# Side-chain substitutions in a nanobody designed against a GCN5 family acetyltransferase

## Sequences and site

The target was a GCN5 family acetyltransferase from Vibrionaceae, or possibly one domain of it: MEISIINLNESHARSISKLISPLVEKYIFPTIDISMRHILLDSMSTENIEKYLASDYQYIGAFNEKSEIVGVAAIRGGTHLYHLFVRDDYQGNGLSRQLWQQIKYEVIDEKHPGRFTVNSSVNAESVYLKLGFQRMDGIRNRNGMVDIPMVLEPA

The starting nanobody (VHH) was: QVQLQESGGGLVQPGGSLRLSCAASGLTKSLSARGWFRQAPGKEREFVAMISVRNGRTDYADSVKGRFTISRDNGKNTVYLQMDSLKPEDTAVYYCAATNIVYGSRGKQEYYDSWGQGTQVTVSS

The two are predicted to dock like this:
């Protein structure tokens, strides 16, 4: 109800990592090889998120009335949906769709091709299907790192 | 931390023009919108214009539509307010403002967390 959505910067990197890491452990780890878990989790460290925020990634975050981050969306290069995570107690109320719609609105200008991509975890595919993404080539397995590349074409 | 610096204010006759500038420095990458507000003597601060940093969409207060134009130069982290056909009722201190807020009304001053010191615009004969 009282959710604010803002553009994030490097000062939010720790809050982003603290939100995302337990969600990755809970929802994504079961769908990838045990040997790949540390690689995936390391990519979501405070240090790496600081690097993403300093580069061509754009993050937005949803905050509750207690100023806690409860959801995050990130786009790389204006076209690749990199992160979309919502804290467990805020799931099921359309927040991920709202975050996606807002970050999409922010990156679309006159020059934007209208095409987006995402590499979905196995467990998240239904979320992206409902957002209009479609599988590109099915399930991809790269040495135990399992995901589903998906694309959203312009209307 | 974003720092904002206005310039370009002054005294002008009715019907004249001024161009205000607002340079931003510091953590500007996460800014979502830049705006102009004004405060006349004895009145509350009011919205004038805003521009979305990423997509360039603009909005204006009804009282300035057709006379004022907000624009940006992202390479210089600077926004401009071109004020044409100035009237005595445009006399005010003009403040530039910036926000990271992506969702909500960006015409409301409480959504802006970074403010300049203000520049005086006086329109009199």
């Amino acid at each position: 109800m009282e959710i604010s959505i803002i553009n994030l910067n490097e000062s939010h990197a720790r809050s982003i990592s603290k939100l995302i890491s337990p969600l990755v452990e809970k929802y994504i780890f079961p769908t990838i090889d045990i040997s790949m878990r540390h690689i995936l989790l390391d990519s979501m460290s405070t240090e790496n998120i600081e690097k993403y925020l300093a580069s061509d990634y754009q993050y937005i975050g949803a905050f509750n009335e207690k100023s806690e981050i409860v959801g995050v969306a990130a786009i790389r290069g204006g076209t690749h949906l990199y992160h979309l995570f919502v804290r467990d107690d805020y799931q099921g109320n359309g927040l991920s769709r709202q975050l996606w719609q807002q970050i999409k609105y922010e990156v679309i200008d006159e020059k934007h091709p209208g095409r987006f991509t995402v590499n979905s975890s196995v467990n998240a595919e239904s979320v992206y299907l409902k957002l209009g993404f479609q599988r590109m080539d099915g399930i991809r397995n790269r040495n135990g790192m399992v995901d589903i590349p998906m694309v959203l074409e312009p209307a | 931390q974003v720092q904002l610096q206005e310039s370009g204010g002054g005294l002008v006759q009715p019907g004249g023009s001024l161009r205000l500038s607002c340079a931003a420095s510091g953590l500007t990458k996460s800014l979502s919108a830049r705006g102009w507000f004004r405060q006349a003597p004895g009145k509350e601060r009011e919205f004038v214009a805003m521009i979305s940093v990423r997509n360039g969409r603009t909005d204006y207060a009804d009282s300035v539509k057709g006379r004022f134009t907000i624009s940006r130069d992202n390479g210089k982290n600077t926004v401009y307010l071109q004020m044409d056909s100035l009237k005595p009722e445009d006399t005010a201190v003009y403040y530039c403002a910036a926000t990271n807020i992506v969702y909500g009304s960006r015409g409301k001053q409480e959504y802006y967390d970074s403010w300049g010191q203000g520049t005086q615009v006086t329109v009199s004969s």

The site combined a target strand (I5 to N7) and the adjoining N9, a helix end and loop (L53 to S55), and a second helix (Q102 to V107). The nanobody's CDR1 lay against N7, N9 and the helix end, CDR2 met the second helix, and CDR3 paired with the strand while also reaching that helix.

All structures and outcomes described here were computed from models of the interface, and none was measured. Numbering is sequential along each chain and follows no antibody scheme. Substitutions always belong to the nanobody, and each variant was built from and compared with the best design so far, called the reference.

## K29R, I101Y and G104F

K29 hydrogen-bonded to the backbone of target L53 and S55, I101 rested on target I6, and G104 had no stable partner. The substitutions appeared to boost predicted binding, and the variant became the reference. R29 kept the L53 bond and lay against target A54, Y101 still covered I6, and F104 made no lasting contact. Larger side chains may have buried more surface, but none could be credited alone.

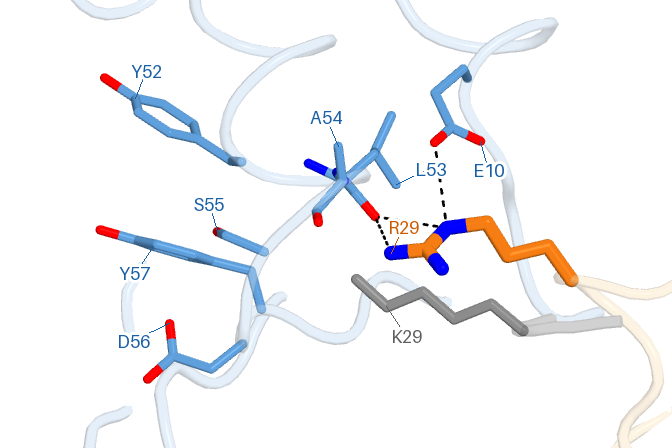
K29R is shown with the old side chain in gray, the new one in orange, and target residues, including E10, L53, A54 and S55, in blue. Each close-up shows one of several predicted models, with close polar atoms joined by dashes; the text counts only contacts that most of the models share.

## R29Y, L31V, R54M and Y101W

R29 engaged target L53 and A54, L31 grazed target N7, R54 hydrogen-bonded to target Q58, and Y101 covered target I6. In this variant, predicted recognition of the target was far poorer than in the reference. No reliable binding geometry emerged, so contacts could not explain the loss.

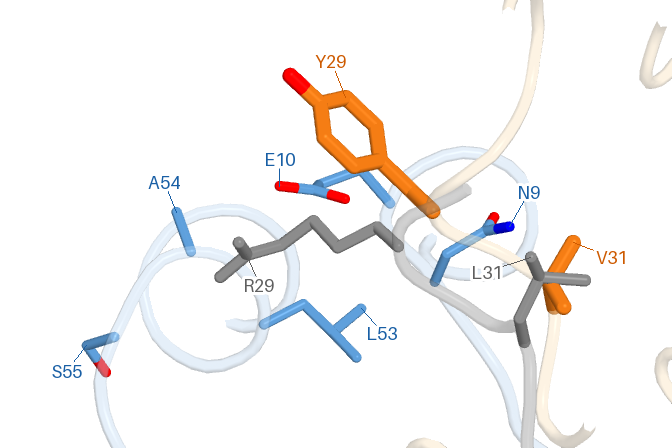
R29Y and L31V are shown with target N9, E10, L53 and A54.

## N55R and Y101F

N55 hydrogen-bonded to the backbone of target Y105, and Y101 lay on target I6. On this prediction, the pair would make binding weaker. R55 reached the backbone of target Y105 and I108, and F101 stayed on I6, but R54 lost target Q58 and R57 lost its bond to the Y105 backbone. Another arginine may have crowded its like-charged neighbours in CDR2.

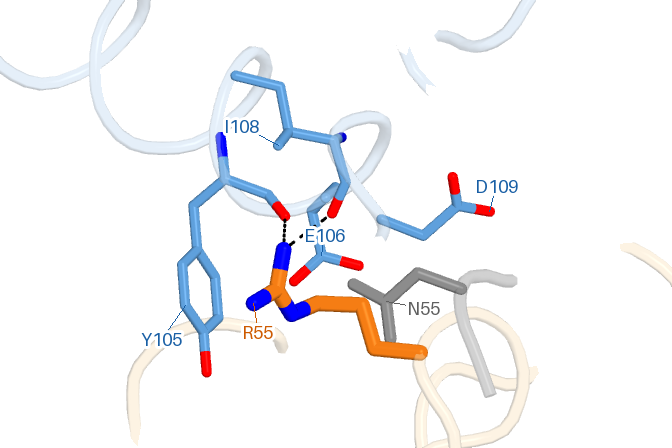
N55R is shown with target Y105, E106, I108 and D109.

## R29Y, R54G, N100F and Y101L

R29 and R54 bonded to target L53 and Q58, respectively, while N100 paired with the backbone of target N7 and Y101 touched target I6. In the model, these substitutions appeared to compromise binding severely. The nanobody could not be placed with confidence, leaving the cause unresolved.

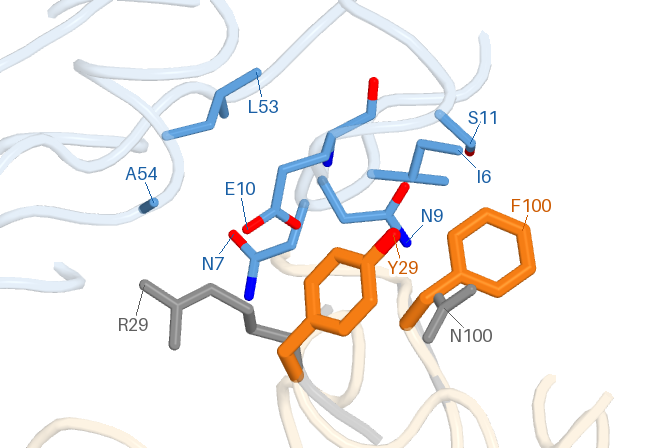
R29Y and N100F are overlaid on the reference pose, with target I6, N7, N9 and L53.

## R29K, S30T, L31H and N100L

R29 met the target's helix end, S30 hydrogen-bonded to target N9, and S30, L31 and N100 all touched target N7. Predicted recognition by this variant fell far below that of the reference. Its pose was too uncertain to interpret, although conservative substitutions at positions 29 and 30 had evidently not made the set harmless.

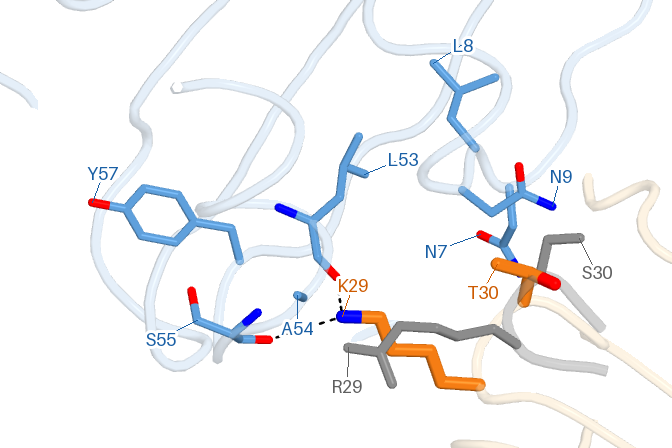
R29K and S30T are shown with target N7, N9, L53 and S55.

## S30E, L31M, S32D and N55A

S30 sat against target N7 and N9, L31 and S32 brushed N7, and N55 bonded to the backbone of target Y105. On this prediction, the set would make binding much weaker. No dependable pose was found. Added acidic groups might be costly to bury beside the strand, but there were no contacts to test that idea.

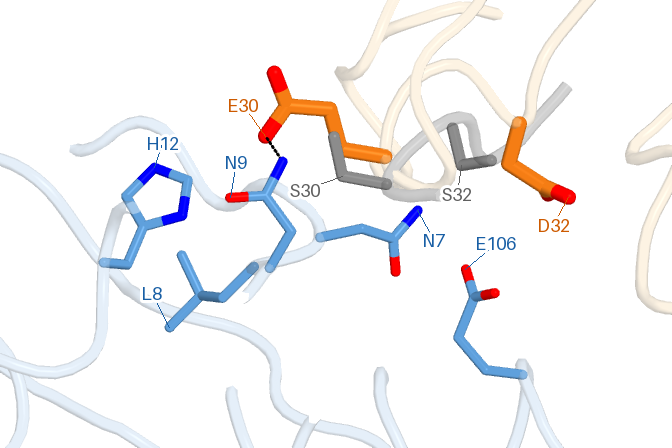
S30E and S32D are shown with target N7, N9, H12 and E106.

## S52G and Q109P

Neither S52 in CDR2 nor Q109 in CDR3 touched the target consistently. The pair appeared to boost predicted binding and was carried forward. G52 and P109 also lacked stable partners, so contacts did not explain the gain. Glycine widens the range of backbone conformations and proline narrows it, which suggests an effect on loop shape.

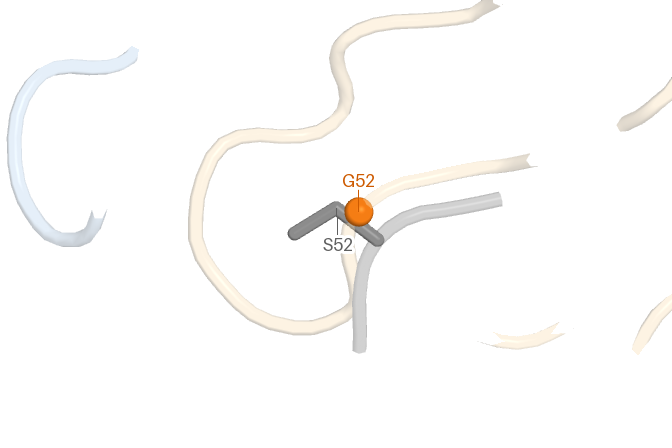
S52G is shown with no target residue near enough to draw.

## S30A and N55V

S30 hydrogen-bonded to target N7 through its backbone and also to target N9, while N55 bonded to target Y105. In this variant, modelled recognition was poorer than in the reference. A30 kept the backbone bond but lost the bond to N9, and V55 instead leaned on target V107 and D109. The nonpolar contacts probably did not repay the lost hydrogen bonding.

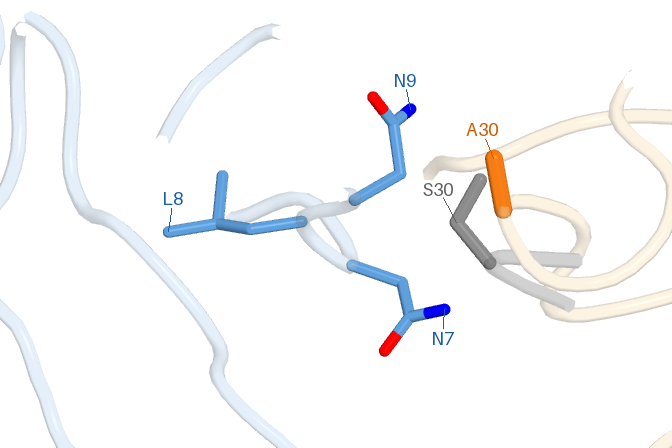
S30A is shown with target N7, L8 and N9.

## S30D, R54K and R57Y

S30 engaged target N7 and N9, R54 met target Q58 and V107, and R57 lay on target Y105 while bonding to the backbone of target I108. The substitutions were predicted to make binding much weaker. D30 and K54 kept their hydrogen bonds but lost packing against N9 and V107, respectively, and Y57 retained only Y105. A looser fit across both loops was a plausible cause.

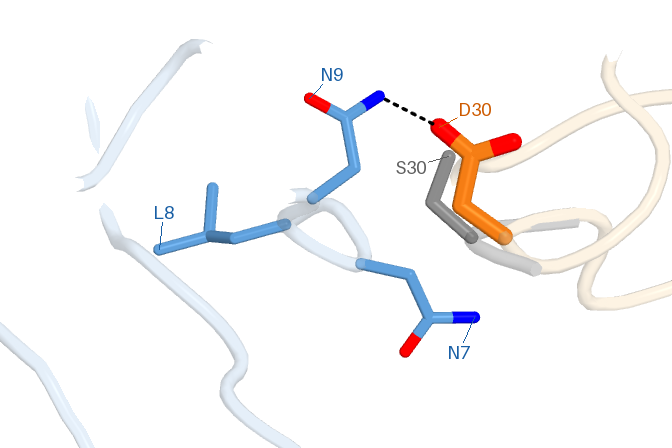
S30D is shown with target N7, L8 and N9.

## R29K, Y101I, F104G and P109Q

These substitutions restored starting residues. R29 contacted target L53 to S55 and Y101 covered target I6, whereas F104 and P109 had no regular partners. In the model, the reversions appeared to compromise binding. K29 still bonded to the target backbone but no longer packed against A54, and I101 only skimmed target I5 and I6, suggesting that the larger residues had supplied useful packing.

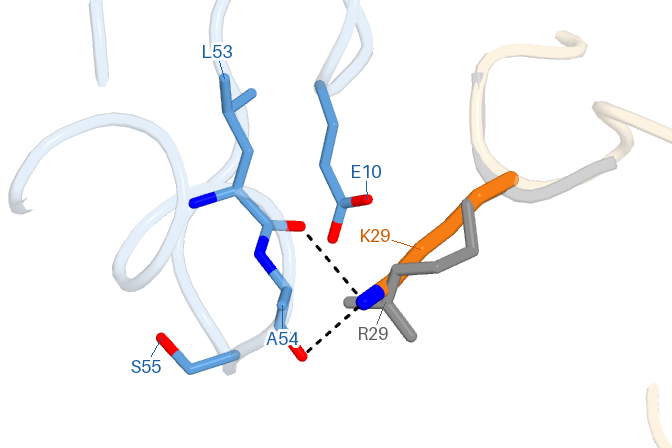
R29K is shown with target E10, L53, A54 and S55.

## L31I, Y103K, R106Y and Y111D

L31 grazed target N7, Y103 rested on target Q102, and neither R106 nor Y111 held a stable contact. Predicted recognition was improved, and this variant became the reference. I31, K103 and Y106 touched the target only lightly, and D111 had no steady partner. However, the unchanged F104 now packed against target Q102 and Y105, so the set may have let CDR3 settle its phenyl ring onto the helix.

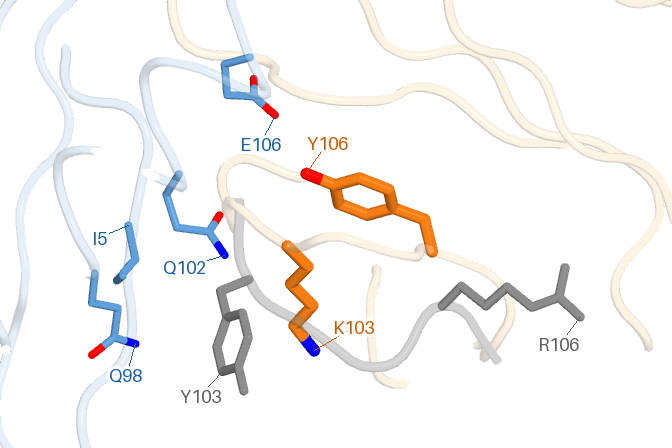
Y103K and R106Y are shown with target I5, Q98, Q102 and E106.

## R54F and F104Y

R54 bonded to target Q58 and lay across it and target E106 and V107, while F104 covered target Q102 and Y105. On this prediction, the pair would leave binding about the same, and the reference was retained. F54 lost the hydrogen bond but still packed against Q58 and E106, and Y104 kept the same partners. A broad, flat side chain may have been the main requirement at both positions.

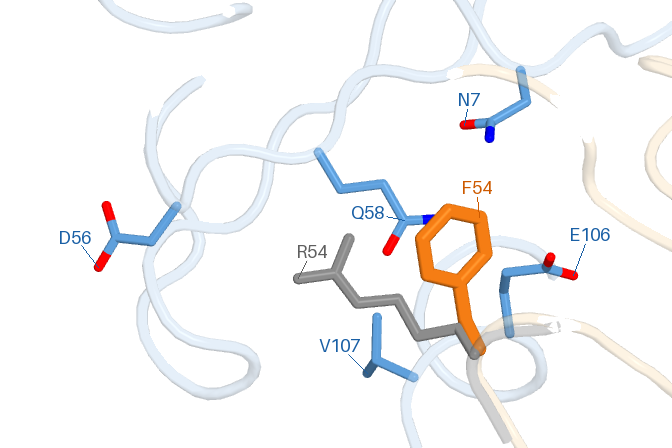
R54F is shown with target Q58, E106 and V107.

## S30Q and K103T

S30 fitted against target N7 and N9, and K103 brushed target Q102, Y105 and E106. The pair appeared to compromise predicted binding severely. Q30 preserved the hydrogen bonds but lost packing against N9, as D30 had, and T103 remained peripheral. Glutamine may have been too long, although such modest contact changes explained the large loss only partly.

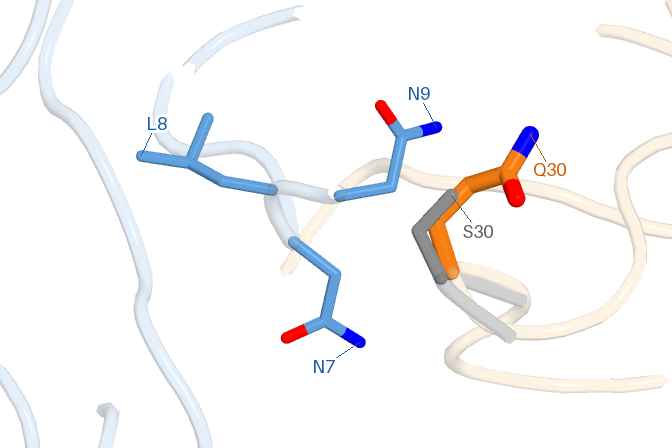
S30Q is shown with target N7, L8 and N9.

## R29K, G52S, F104G and D111Y

In this reference, R29 formed a salt bridge with target E10 besides meeting the helix end, and F104 lay on target Q102 and Y105. G52 and D111 had no stable partners. The variant's predicted recognition was far poorer. K29 bonded to the target backbone but lost E10 and the packing against target A54, while S52, G104 and Y111 made no lasting contact. Removing the salt bridge and the ring probably both contributed.

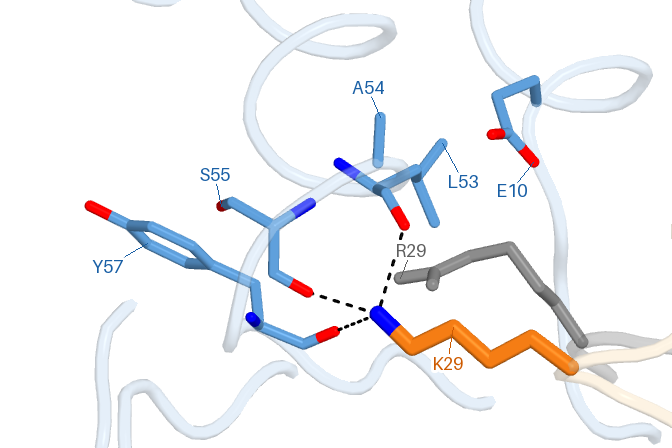
R29K is shown with target E10, L53, S55 and Y57.

## I31S and Y106N

I31 and Y106 made only glancing contact with target N7 and E106, respectively. On this prediction, the pair would make binding much weaker. S31 still grazed N7 and N106 had no steady partner, but S30 and V102 lost their hold on N7, which now bonded to the nanobody's S32. The bulkier residues may have supported the loops that gripped the strand.

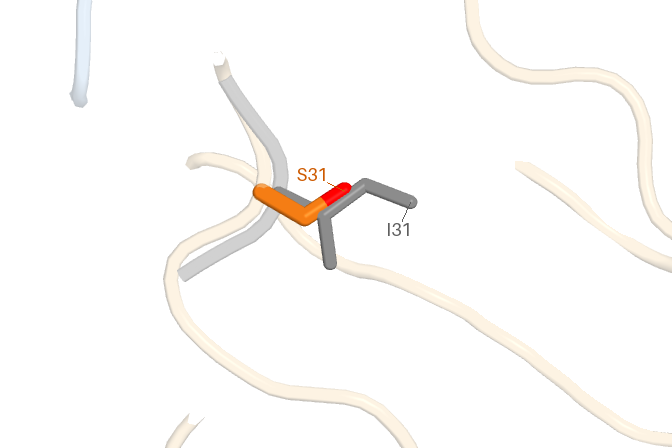
I31S is shown with no target residue near enough to draw.

## N55S and K103R

N55 bonded to the backbone of target Y105 and E106, and K103 lightly touched the same helix. The pair appeared neutral for predicted binding and was not carried forward. S55 and R103 made only faint contacts, but R57 gained a bond to the Y105 backbone, which may have compensated.

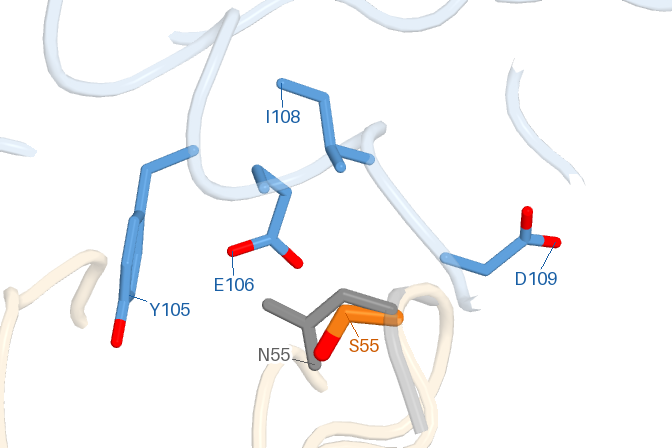
N55S is shown with target Y105, E106, I108 and D109.

## R57Y, V102T and Y106R

R57 engaged target Y105 and I108, and Y106 grazed target E106. V102 paired with the backbone of target I5 and nestled between the strand and the helix. Modelled recognition by this variant was far poorer than in the reference, and no trustworthy pose emerged. Burying a hydroxyl at position 102 could have been costly, but R57Y had also featured in an earlier large loss.

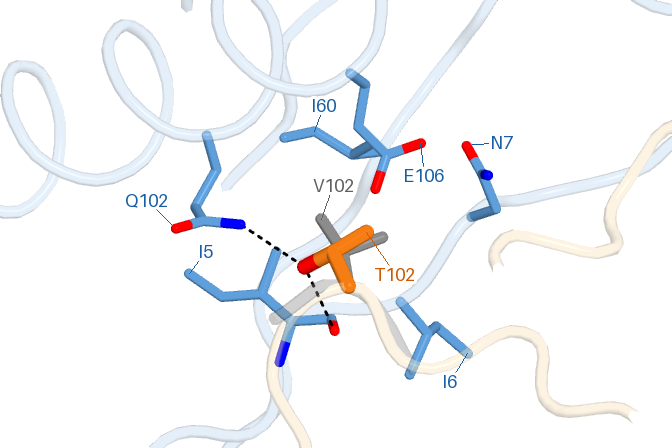
V102T is shown with target I5, I6, N7, I60, Q102 and E106.

## R54N, N100F and K103H

R54 spanned target Q58, E106 and V107, N100 paired with target N7, and K103 skimmed the target helix. The set was predicted to make binding much weaker. F100 kept the backbone bond and H103 stayed peripheral, whereas N54 scarcely reached the target. Shortening residue 54 was the most visible candidate cause, although it was not tested alone.

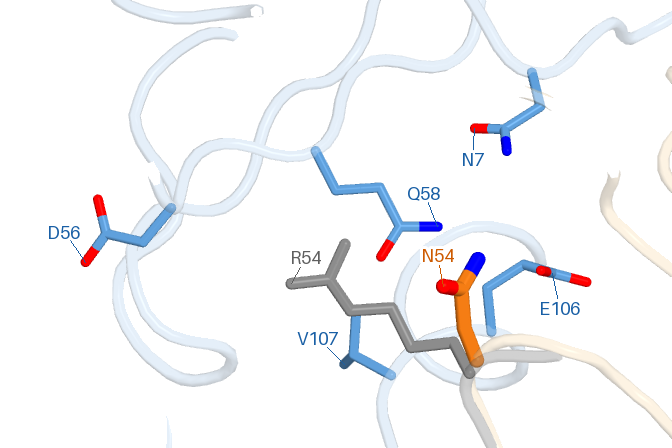
R54N is shown with target N7, Q58, E106 and V107.

## The final design

The best design was the variant that introduced L31I, Y103K, R106Y and Y111D, and it also carried K29R, S52G, I101Y, G104F and Q109P. Its interface was confidently modelled, and its predicted binding was far better than that of the starting nanobody.

Its sequence was: QVQLQESGGGLVQPGGSLRLSCAASGLTRSISARGWFRQAPGKEREFVAMIGVRNGRTDYADSVKGRFTISRDNGKNTVYLQMDSLKPEDTAVYYCAATNYVKFSYGKPEDYDSWGQGTQVTVSS

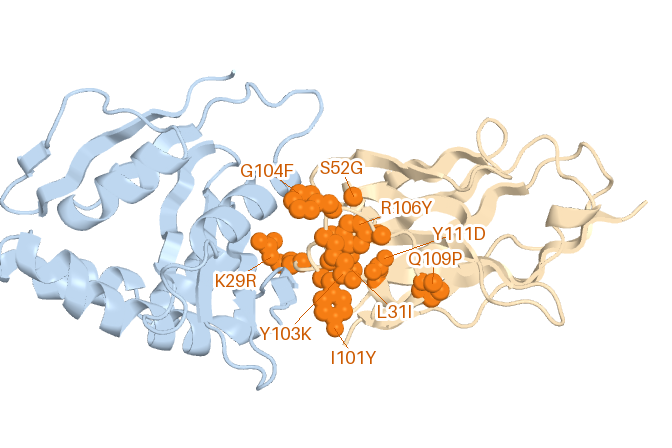
The final complex is shown with the target in pale blue, the nanobody in pale orange, and side chains that differ from the start as orange spheres.

## What the target wants from a binder

Because substitutions always came in groups, preferences at single positions remain inferences. In CDR3, the predictions favored backbone pairing of N100 and V102 with target N7 and I5, a compact hydrophobic side chain at 102, tyrosine at 101 over target I6, and an aromatic ring at 104 against target Q102 and Y105.

In CDR1, they favored arginine at 29, which reached both target E10 and the helix end, and the small, polar serine at 30 beside target N7 and N9. In CDR2, they favored a broad side chain such as arginine or phenylalanine at 54 over target Q58 and E106, a small polar one at 55, and arginine at 57 along target Y105. G52, P109, I31 and Y106 accompanied gains despite little direct contact, perhaps by shaping the loops.

The predictions disfavored every variant that replaced S30 or R29. They also disfavored those that placed a short side chain at 54, added arginine at 55, removed the ring at 104, made position 102 polar, or put small polar residues at both 31 and 106.